Engineer: The target is a VIT domain-containing protein from Glomeromycetes. Its sequence is: MSTYGLCFSTEIGINPIPLRNVIIGAKIVDMIAEVTIRQTYKNVERDTIEAFYKFPIYEAAAICEFEVEIDGRKIKGIVKESKEAAKEYTEEVQKGHGAYLLESESEDVFQCSVGNITSGQTVVIKITYVTELKHDSESEKI

The starting design is a 63-residue minibinder: ELFIILDLNIPKPSISLLSIVKKFEKFLREVARRREEGEVDDEEVREMLARLTVRLEEEEEQQ

The two are predicted to dock like this:
């Protein structure tokens, strides 16, 4: 079973970091949506944890932007194929920028290392993706 | 163009990001479907969004 959102590893498995607030904005043009999700998490562990972020990629979705904010410092991720992402991660670390890693998207999951989060620290994640809204009509109505 | 914003506070870690995103995307598809068919105006979209927000907040509280 996969855990999504901001997570950290323990000896037992993957634990979610508590989600405190979600703001979702969407812009719809025709049957295409650009969705931005701003997620606020807090490390409630007594220890510093090493965090990573997972987000599911649906069939018609493409991740466009990824940004992490820790203590008011913003770190922008560049979403690219894995070989280009590895090069840019190395360059950003050499520049002394924040602890993040752009990993290649697997077939169904976007994953990115976020780095160390101290006890009580708040992390804001912003992810932007584009998806088609062509509906599976009549299968589920609200 | 249509702009939609949902703001949800989660005082307890009982609802997952995945659940929220899936329900929001389902909502977006329903809105798009109804607008394409001429079945909804902006006021009705706001009412649909308000109902979604309440359901998500109730789900969190019940967990």
């Amino acid at each position: 079973m996969s855990t999504y959102g901001l997570c950290f590893s323990t000896e037992i498995g993957i634990n979610p970091i508590p989600l405190r607030n979600v703001i979702i904005g969407a812009k719809i043009v025709d049957m295409i949506a650009e969705v931005t999700i701003r997620q606020t998490y807090k490390n409630v562990e007594r220890d510093t944890i090493e965090a990573f972020y997972k987000f599911p990629i649906y069939e018609a979705a493409a991740i466009c932007e990824f940004e992490v904010e820790i203590d008011g410092r913003k770190i922008k991720g560049i979403v690219k194929e894995s070989k280009e992402a590895a090069k840019e991660y190395t360059e950003e670390v050499q520049k002394g920028h924040g602890a993040y890693l752009l990993e290649s998207e697997s077939e169904d999951v976007f994953q990115c290392s976020v780095g160390n989060i101290t006890s009580g620290q708040t992390v804001v994640i912003k992810i932007t993706y584009v998806t088609e809204l062509k509906h599976d009509s009549e299968s589920e109505k609200i | 163009e249509l702009f939609i914003i949902l703001d949800l506070n989660i005082p307890k870690p009982s609802i997952s990001l995945l659940s929220i995103v899936k329900k929001f995307e389902k909502f977006l598809r329903e809105v798009a479907r109804r607008r394409e068919e001429g079945e909804v105006d902006d006021e009705e979209v706001r009412e649909m969004l308000a109902r979604l927000t309440v359901r998500l907040e109730e789900e969190e509280e019940q967990q």

Where does it sit?

Analyst: Its first strand pairs with target residues Arg20 to Ile28, and its first helix covers a largely hydrophobic surface including target Phe55 and Leu133. All structures and binding changes here are computed, not measured.

Engineer: The first step is E1Q/I5R/I15L. Binder Glu1 forms a salt bridge with target Lys27, while both isoleucines only graze the target.

Analyst: This is predicted to bind more tightly and becomes the current lead. Gln1 trades the bridge for contact with target Val29, and Arg5 rests on target Ile23. Either might contribute.

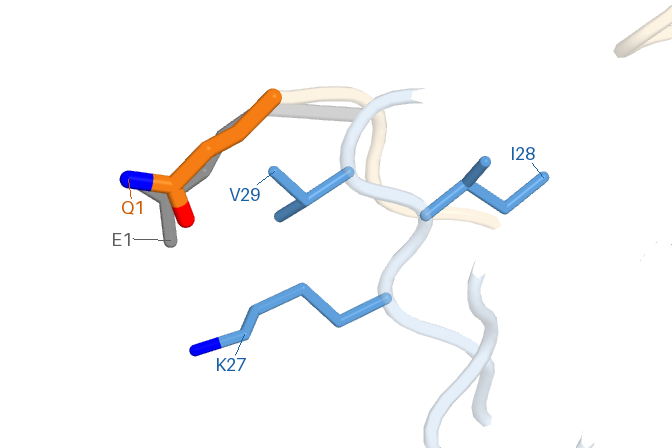
E1Q beside target Lys27, Ile28 and Val29, with the old side chain gray, the new one orange and target residues blue. Each close-up shows one of several predicted models, with close polar atoms joined by dashes; the text goes by what most predictions agree on, which may be fewer bonds.

Engineer: What about Q1D/L17V/I20P/R29M? Leu17 touches target Gln39, Tyr53 and Phe55, and Ile20 meets target Val22.

Analyst: It underperforms badly in silico. Val17 loses both aromatic partners, and Pro20 leaves target Val22. Proline probably also disturbs the helix.

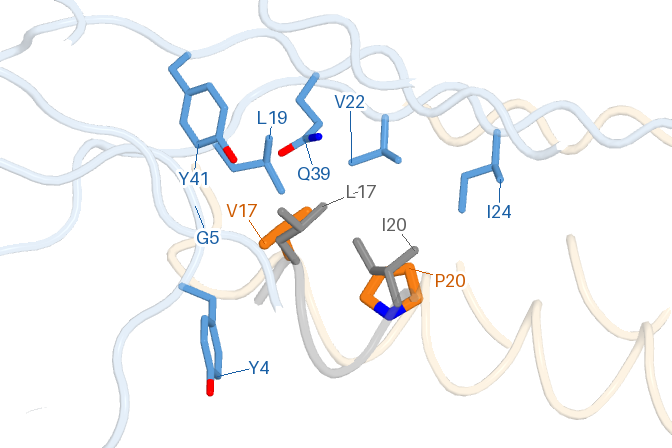
L17V and I20P near target Leu19, Val22, Ile24 and Gln39.

Engineer: And F3S/L18M? Phe3 lies against target Lys27, and Leu18 against target Tyr4 and Pro56.

Analyst: Predicted binding is about the same, so the current lead stays. Ser3 makes little contact, while Met18 adds target Phe55. The effects may cancel, or both may be small.

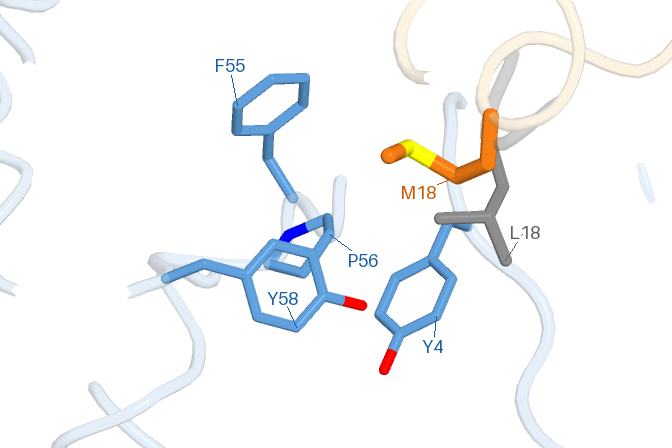
L18M among target Tyr4, Phe55, Pro56 and Tyr58.

Engineer: Next is R5N/L8Q/I10K. Arg5 touches target Ile23, while Leu8 and Ile10 form backbone hydrogen bonds with target Val22 and Arg20.

Analyst: This is expected to be a much weaker binder. All three positions lose steady contact and the binder shifts, suggesting that the strand pairing depends partly on side chains.

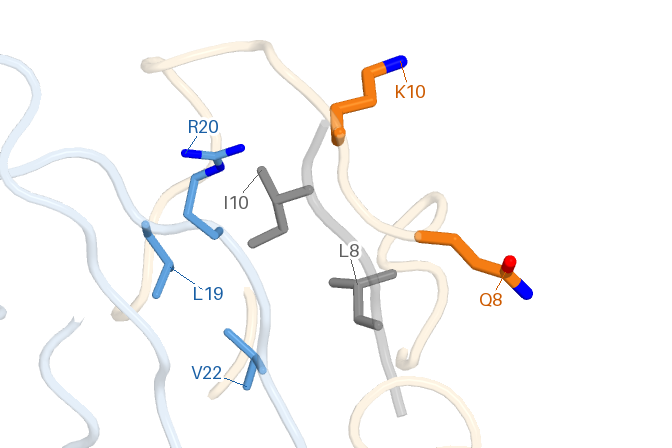
I10K and L8Q with target Leu19, Arg20 and Val22.

Engineer: How does I4W/I20V/K22M fare? Ile4 pairs with the backbone of target Ala26, Ile20 meets target Val22, and Lys22 skims target Tyr58.

Analyst: It is predicted to bind more weakly. Trp4 pairs with target Ile28 instead, as the strand slips by two residues. The bulky ring may not fit the original alignment.

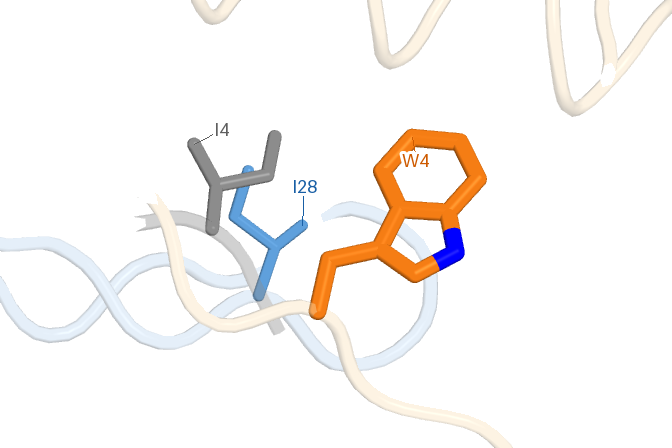
I4W beside target Ile28, with the old binder overlaid on the new pose.

Engineer: And Q1E/L2V/R29S? The old residues touch target Val29, Ile28 and Leu133, respectively.

Analyst: That underperforms in silico. Val2 keeps its backbone bond, but all three positions lose close packing. Valine and serine may be too short here.

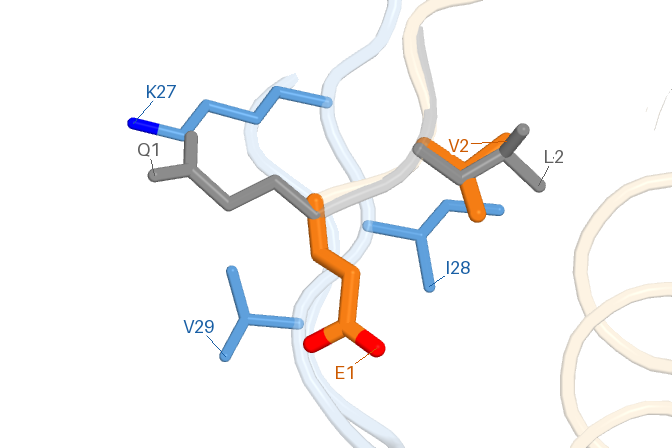
L2V and Q1E alongside target Lys27, Ile28 and Val29.

Engineer: What of Q1E/L8F/K22M? The backbone of Leu8 bonds to target Asn21 and Val22.

Analyst: A weaker binder is expected. Phe8 keeps both bonds. Elsewhere, binder Arg33 leaves target His135 and binder Glu36 gains a salt bridge, so the contacts offer no clear explanation.

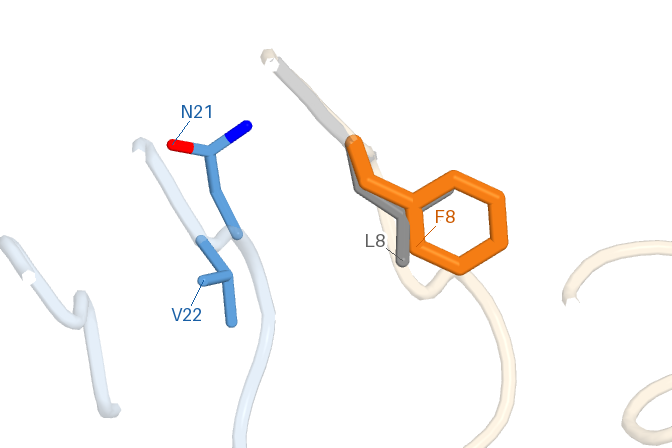
L8F next to target Asn21 and Val22.

Engineer: Then I4V/R5N/V21G? Ile4 bonds to target Ala26, Arg5 touches target Ile23, and Val21 rests on target Phe55.

Analyst: It is predicted to bind more weakly. All three interactions fade. Glycine offers no side chain for packing and may also loosen the helix.

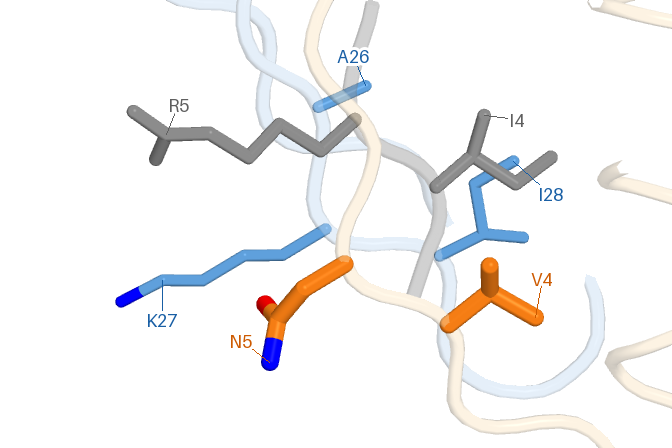
I4V and R5N near target Ala26, Lys27 and Ile28, with the old binder overlaid on the new pose.

Engineer: How about I10K/L18M/E43A? Ile10 lies against target Leu19 and Arg20, Leu18 touches target Tyr4 and Pro56, and Glu43 has no lasting target partner.

Analyst: It roughly ties in silico and is not kept. Lys10 loses packing but retains its backbone bond. Binder Pro11 takes over that packing, perhaps compensating.

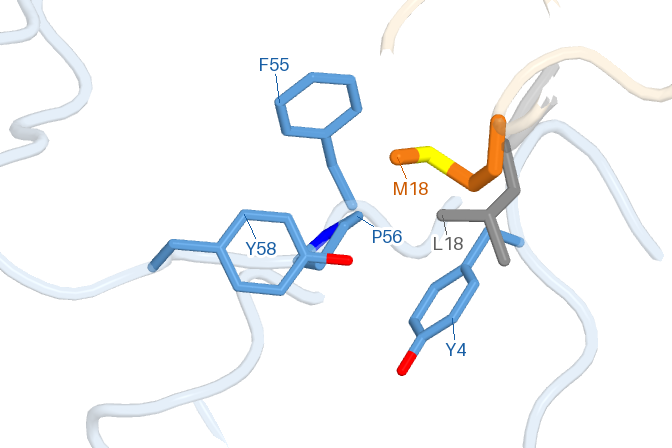
L18M with target Tyr4, Phe55, Pro56 and Tyr58.

Engineer: And F3S/N9E? Phe3 contacts target Lys27, and Asn9 hydrogen-bonds to target Asn21.

Analyst: Expected binding hardly changes, and the current lead stands. Glu9 keeps the bond. Losing the Phe3 ring has now been tolerated twice, suggesting it contributes little.

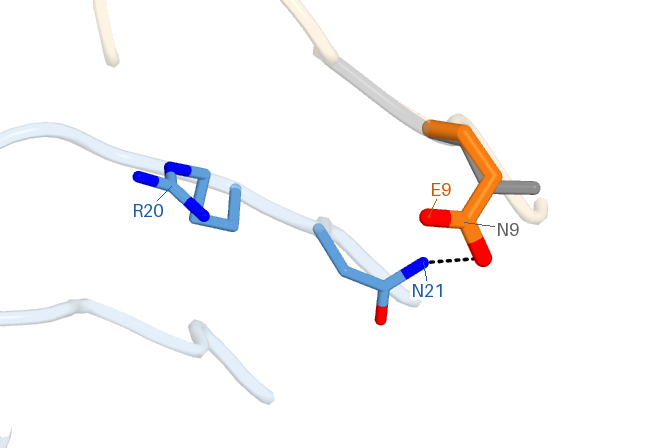
N9E beside target Arg20 and Asn21.

Engineer: Next is Q1D/L6F/D7Y/P13L. In order, the old residues touch target Val29, pair with target Ile24, bond to target Asn21 and meet target Pro18.

Analyst: This outperforms the current lead in silico and replaces it. Asp1 forms a salt bridge with target Lys27, Phe6 adds packing against target Ile24, and Leu13 reaches target Arg20. Tyr7 gives up the hydrogen bond. Added packing and charge pairing probably outweigh the lost polar contacts, though no edit is isolated.

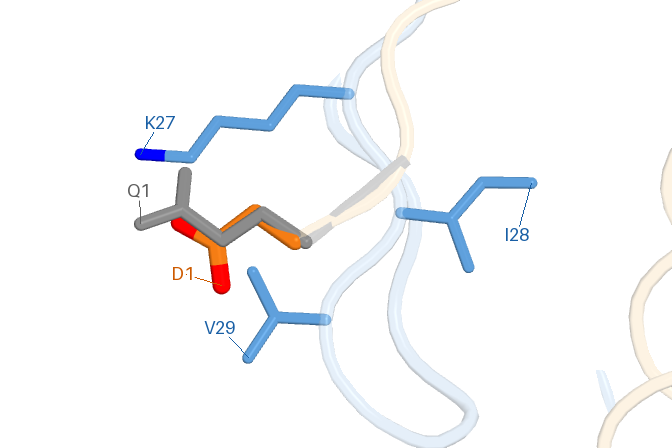
Q1D near target Lys27, Ile28 and Val29.

Engineer: What happens with R5F/L17D/R35Q/E36L? Leu17 nestles among target Gly5, Gln39, Tyr53 and Phe55, while the others only brush the surface.

Analyst: Far weaker binding is predicted. Asp17 loses those partners, the pose moves, and binder Ile10 loses its backbone bond. A charge in this largely nonpolar patch is a likely cause.

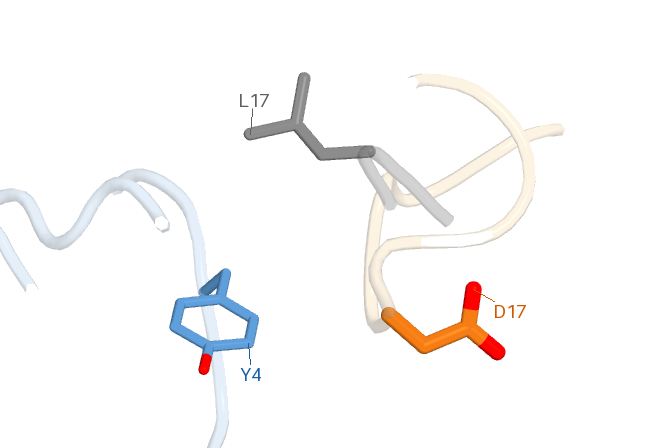
L17D near target Tyr4, with the old binder overlaid on the new pose.

Engineer: And F6V/N9E? Phe6 both bonds to and leans on target Ile24, while Asn9 now only skims target Arg20 and Asn21.

Analyst: It underperforms by a wide margin in silico. Val6 keeps the backbone bond but loses the packing. Since N9E was tolerated earlier, the smaller side chain at position 6 is the likelier cause.

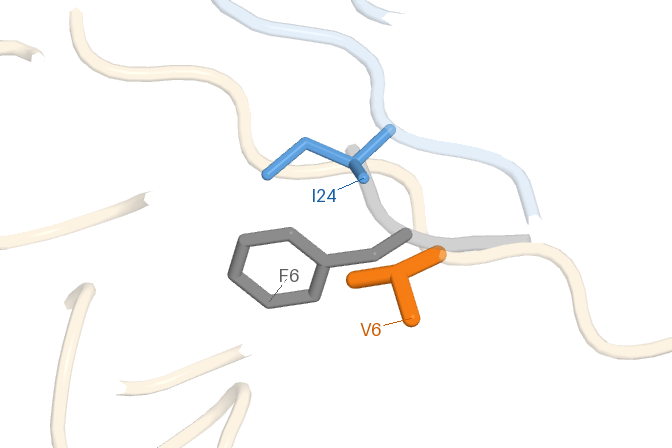
F6V beside target Ile24.

Engineer: What about N9E/L18M? Asn9 has the same faint contacts, and Leu18 touches target Tyr4.

Analyst: This is expected to be a stronger binder and becomes the current lead. Met18 adds target Pro56, binder Ile20 regains target Val22, and Glu9 stays peripheral. Flexible methionine may fit better here, but both edits appeared in earlier ties, so any benefit seems to depend on context.

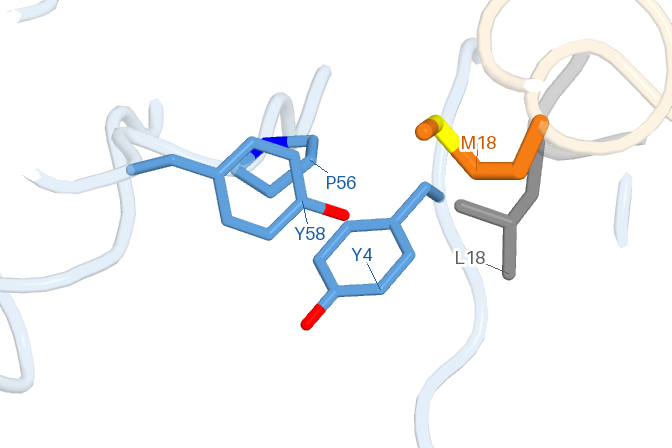
L18M near target Tyr4, Pro56 and Tyr58.

Engineer: Then Y7L/I10D? Tyr7 covers target Asn21 and Ile23, and Ile10 contacts target Leu19, Arg20 and Asn21.

Analyst: It is predicted to bind much more weakly. Leu7 holds only target Ile23, and Asp10 only its backbone bond. Short, charged aspartate may suit this spot less than lysine did, with its long carbon chain, though Y7L could share the blame.

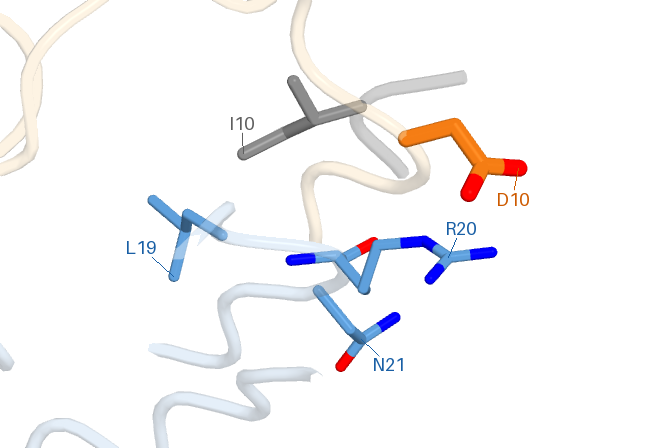
I10D alongside target Leu19, Arg20 and Asn21.

Engineer: How does D1E/L8Q/P11A/E36R do? Asp1 bridges to target Lys27, Leu8 pairs with target Val22, Pro11 has no steady partner, and Glu36 touches target Met31.

Analyst: It underperforms heavily in silico. Glu1 loses the bridge. Gln8 keeps its backbone bond, but binder Ile20 leaves target Val22, so a polar residue at position 8 may unsettle nearby packing.

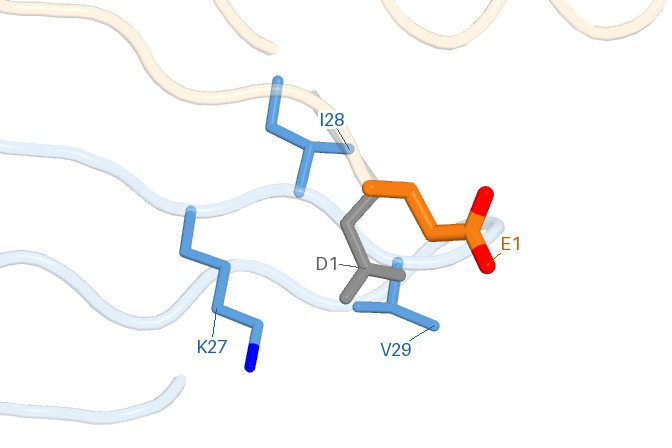
D1E with target Lys27, Ile28 and Val29.

Engineer: And E9Q/F27L/A32M? Glu9 is peripheral, Phe27 has no lasting target contact, and Ala32 sits against target Met31 and Leu133.

Analyst: A far weaker binder is expected. Met32 keeps those neighbors and Gln9 bonds to target Asn21, but the pose shifts, bringing binder Asp1 near the like-charged target Asp30. Crowding at position 32 or altered internal packing at 27 could be responsible.

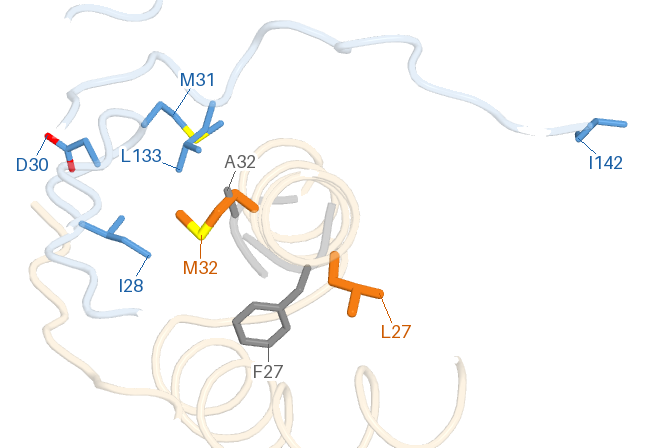
A32M and F27L near target Ile28, Asp30, Met31 and Leu133.

Engineer: What of F3Y/L8E/M18I? Phe3 meets target Lys27, Leu8 pairs with target Val22, and Met18 touches target Tyr4 and Pro56.

Analyst: It is predicted to bind far more weakly, although those contacts survive. Binder Ile20 again leaves target Val22, consistent with position 8 tolerating polar side chains poorly.

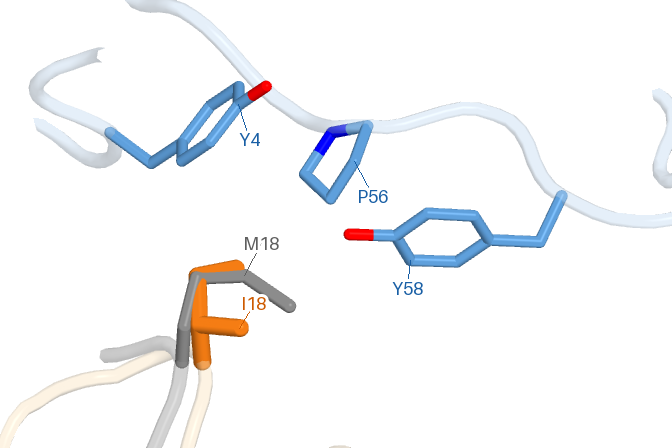
M18I among target Tyr4, Pro56 and Tyr58.

Engineer: And R5E/I10A/K26R/R55E? Ile10 lies along target Leu19 to Asn21, Lys26 bonds to the backbone of target Glu140, and the arginines make little or no contact.

Analyst: This underperforms sharply in silico. Ala10 loses its packing and backbone bond, Arg26 makes no steady contact, and binder Asp1 loses its salt bridge. Alanine is probably too small to anchor the loop, though the other edits may matter.

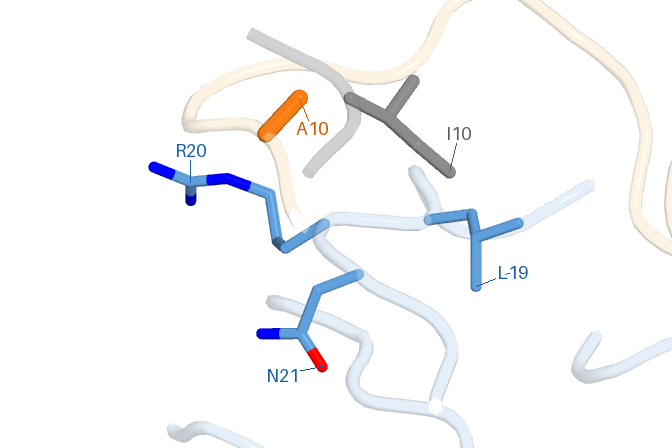
I10A beside target Leu19, Arg20 and Asn21.

Engineer: Which design is best overall?

Analyst: The one carrying E1D/I5R/L6F/D7Y/N9E/P13L/I15L/L18M. It has a confidently modelled interface and is predicted to bind far more tightly than the start: DLFIRFYLEIPKLSLSLMSIVKKFEKFLREVARRREEGEVDDEEVREMLARLTVRLEEEEEQQ

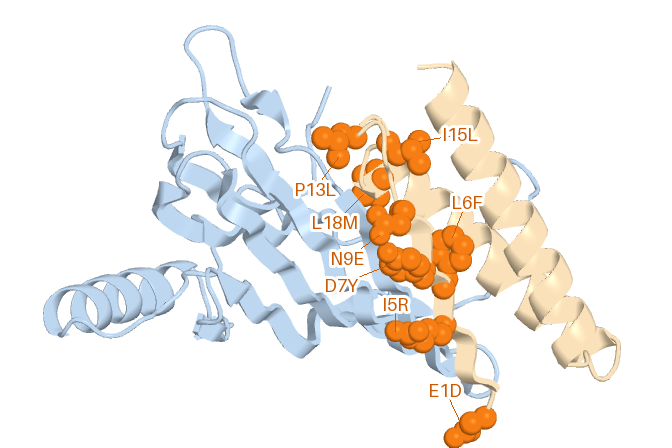
The final complex, with the target pale blue, the binder pale orange and side chains that differ from the start as orange spheres.

Engineer: So what does this target want from a binder?

Analyst: The predictions favor a strand whose positions 2, 4, 6 and 8, plus loop position 10, pair with the target backbone from Ile28 to Arg20. Backbone bonds alone seem insufficient. The preferred binder side chains are hydrophobic: Leu2, Ile4, Phe6, Leu8 and Ile10, with Asp1 opposite target Lys27.

On the helix, they favor Leu17 and Val21 against target Phe55, Ile20 against target Val22, and methionine or leucine at 18 beside target Tyr4. Binder Phe24, Leu28 and a small Ala32 complete that face, while positions 3 and 9 look more forgiving.

Because edits came in groups, individual preferences remain inferences. The predictions argue against replacing Leu8, shrinking position 6, or placing tryptophan at 4, alanine or aspartate at 10, aspartate at 17, or proline or glycine in the contacting helix.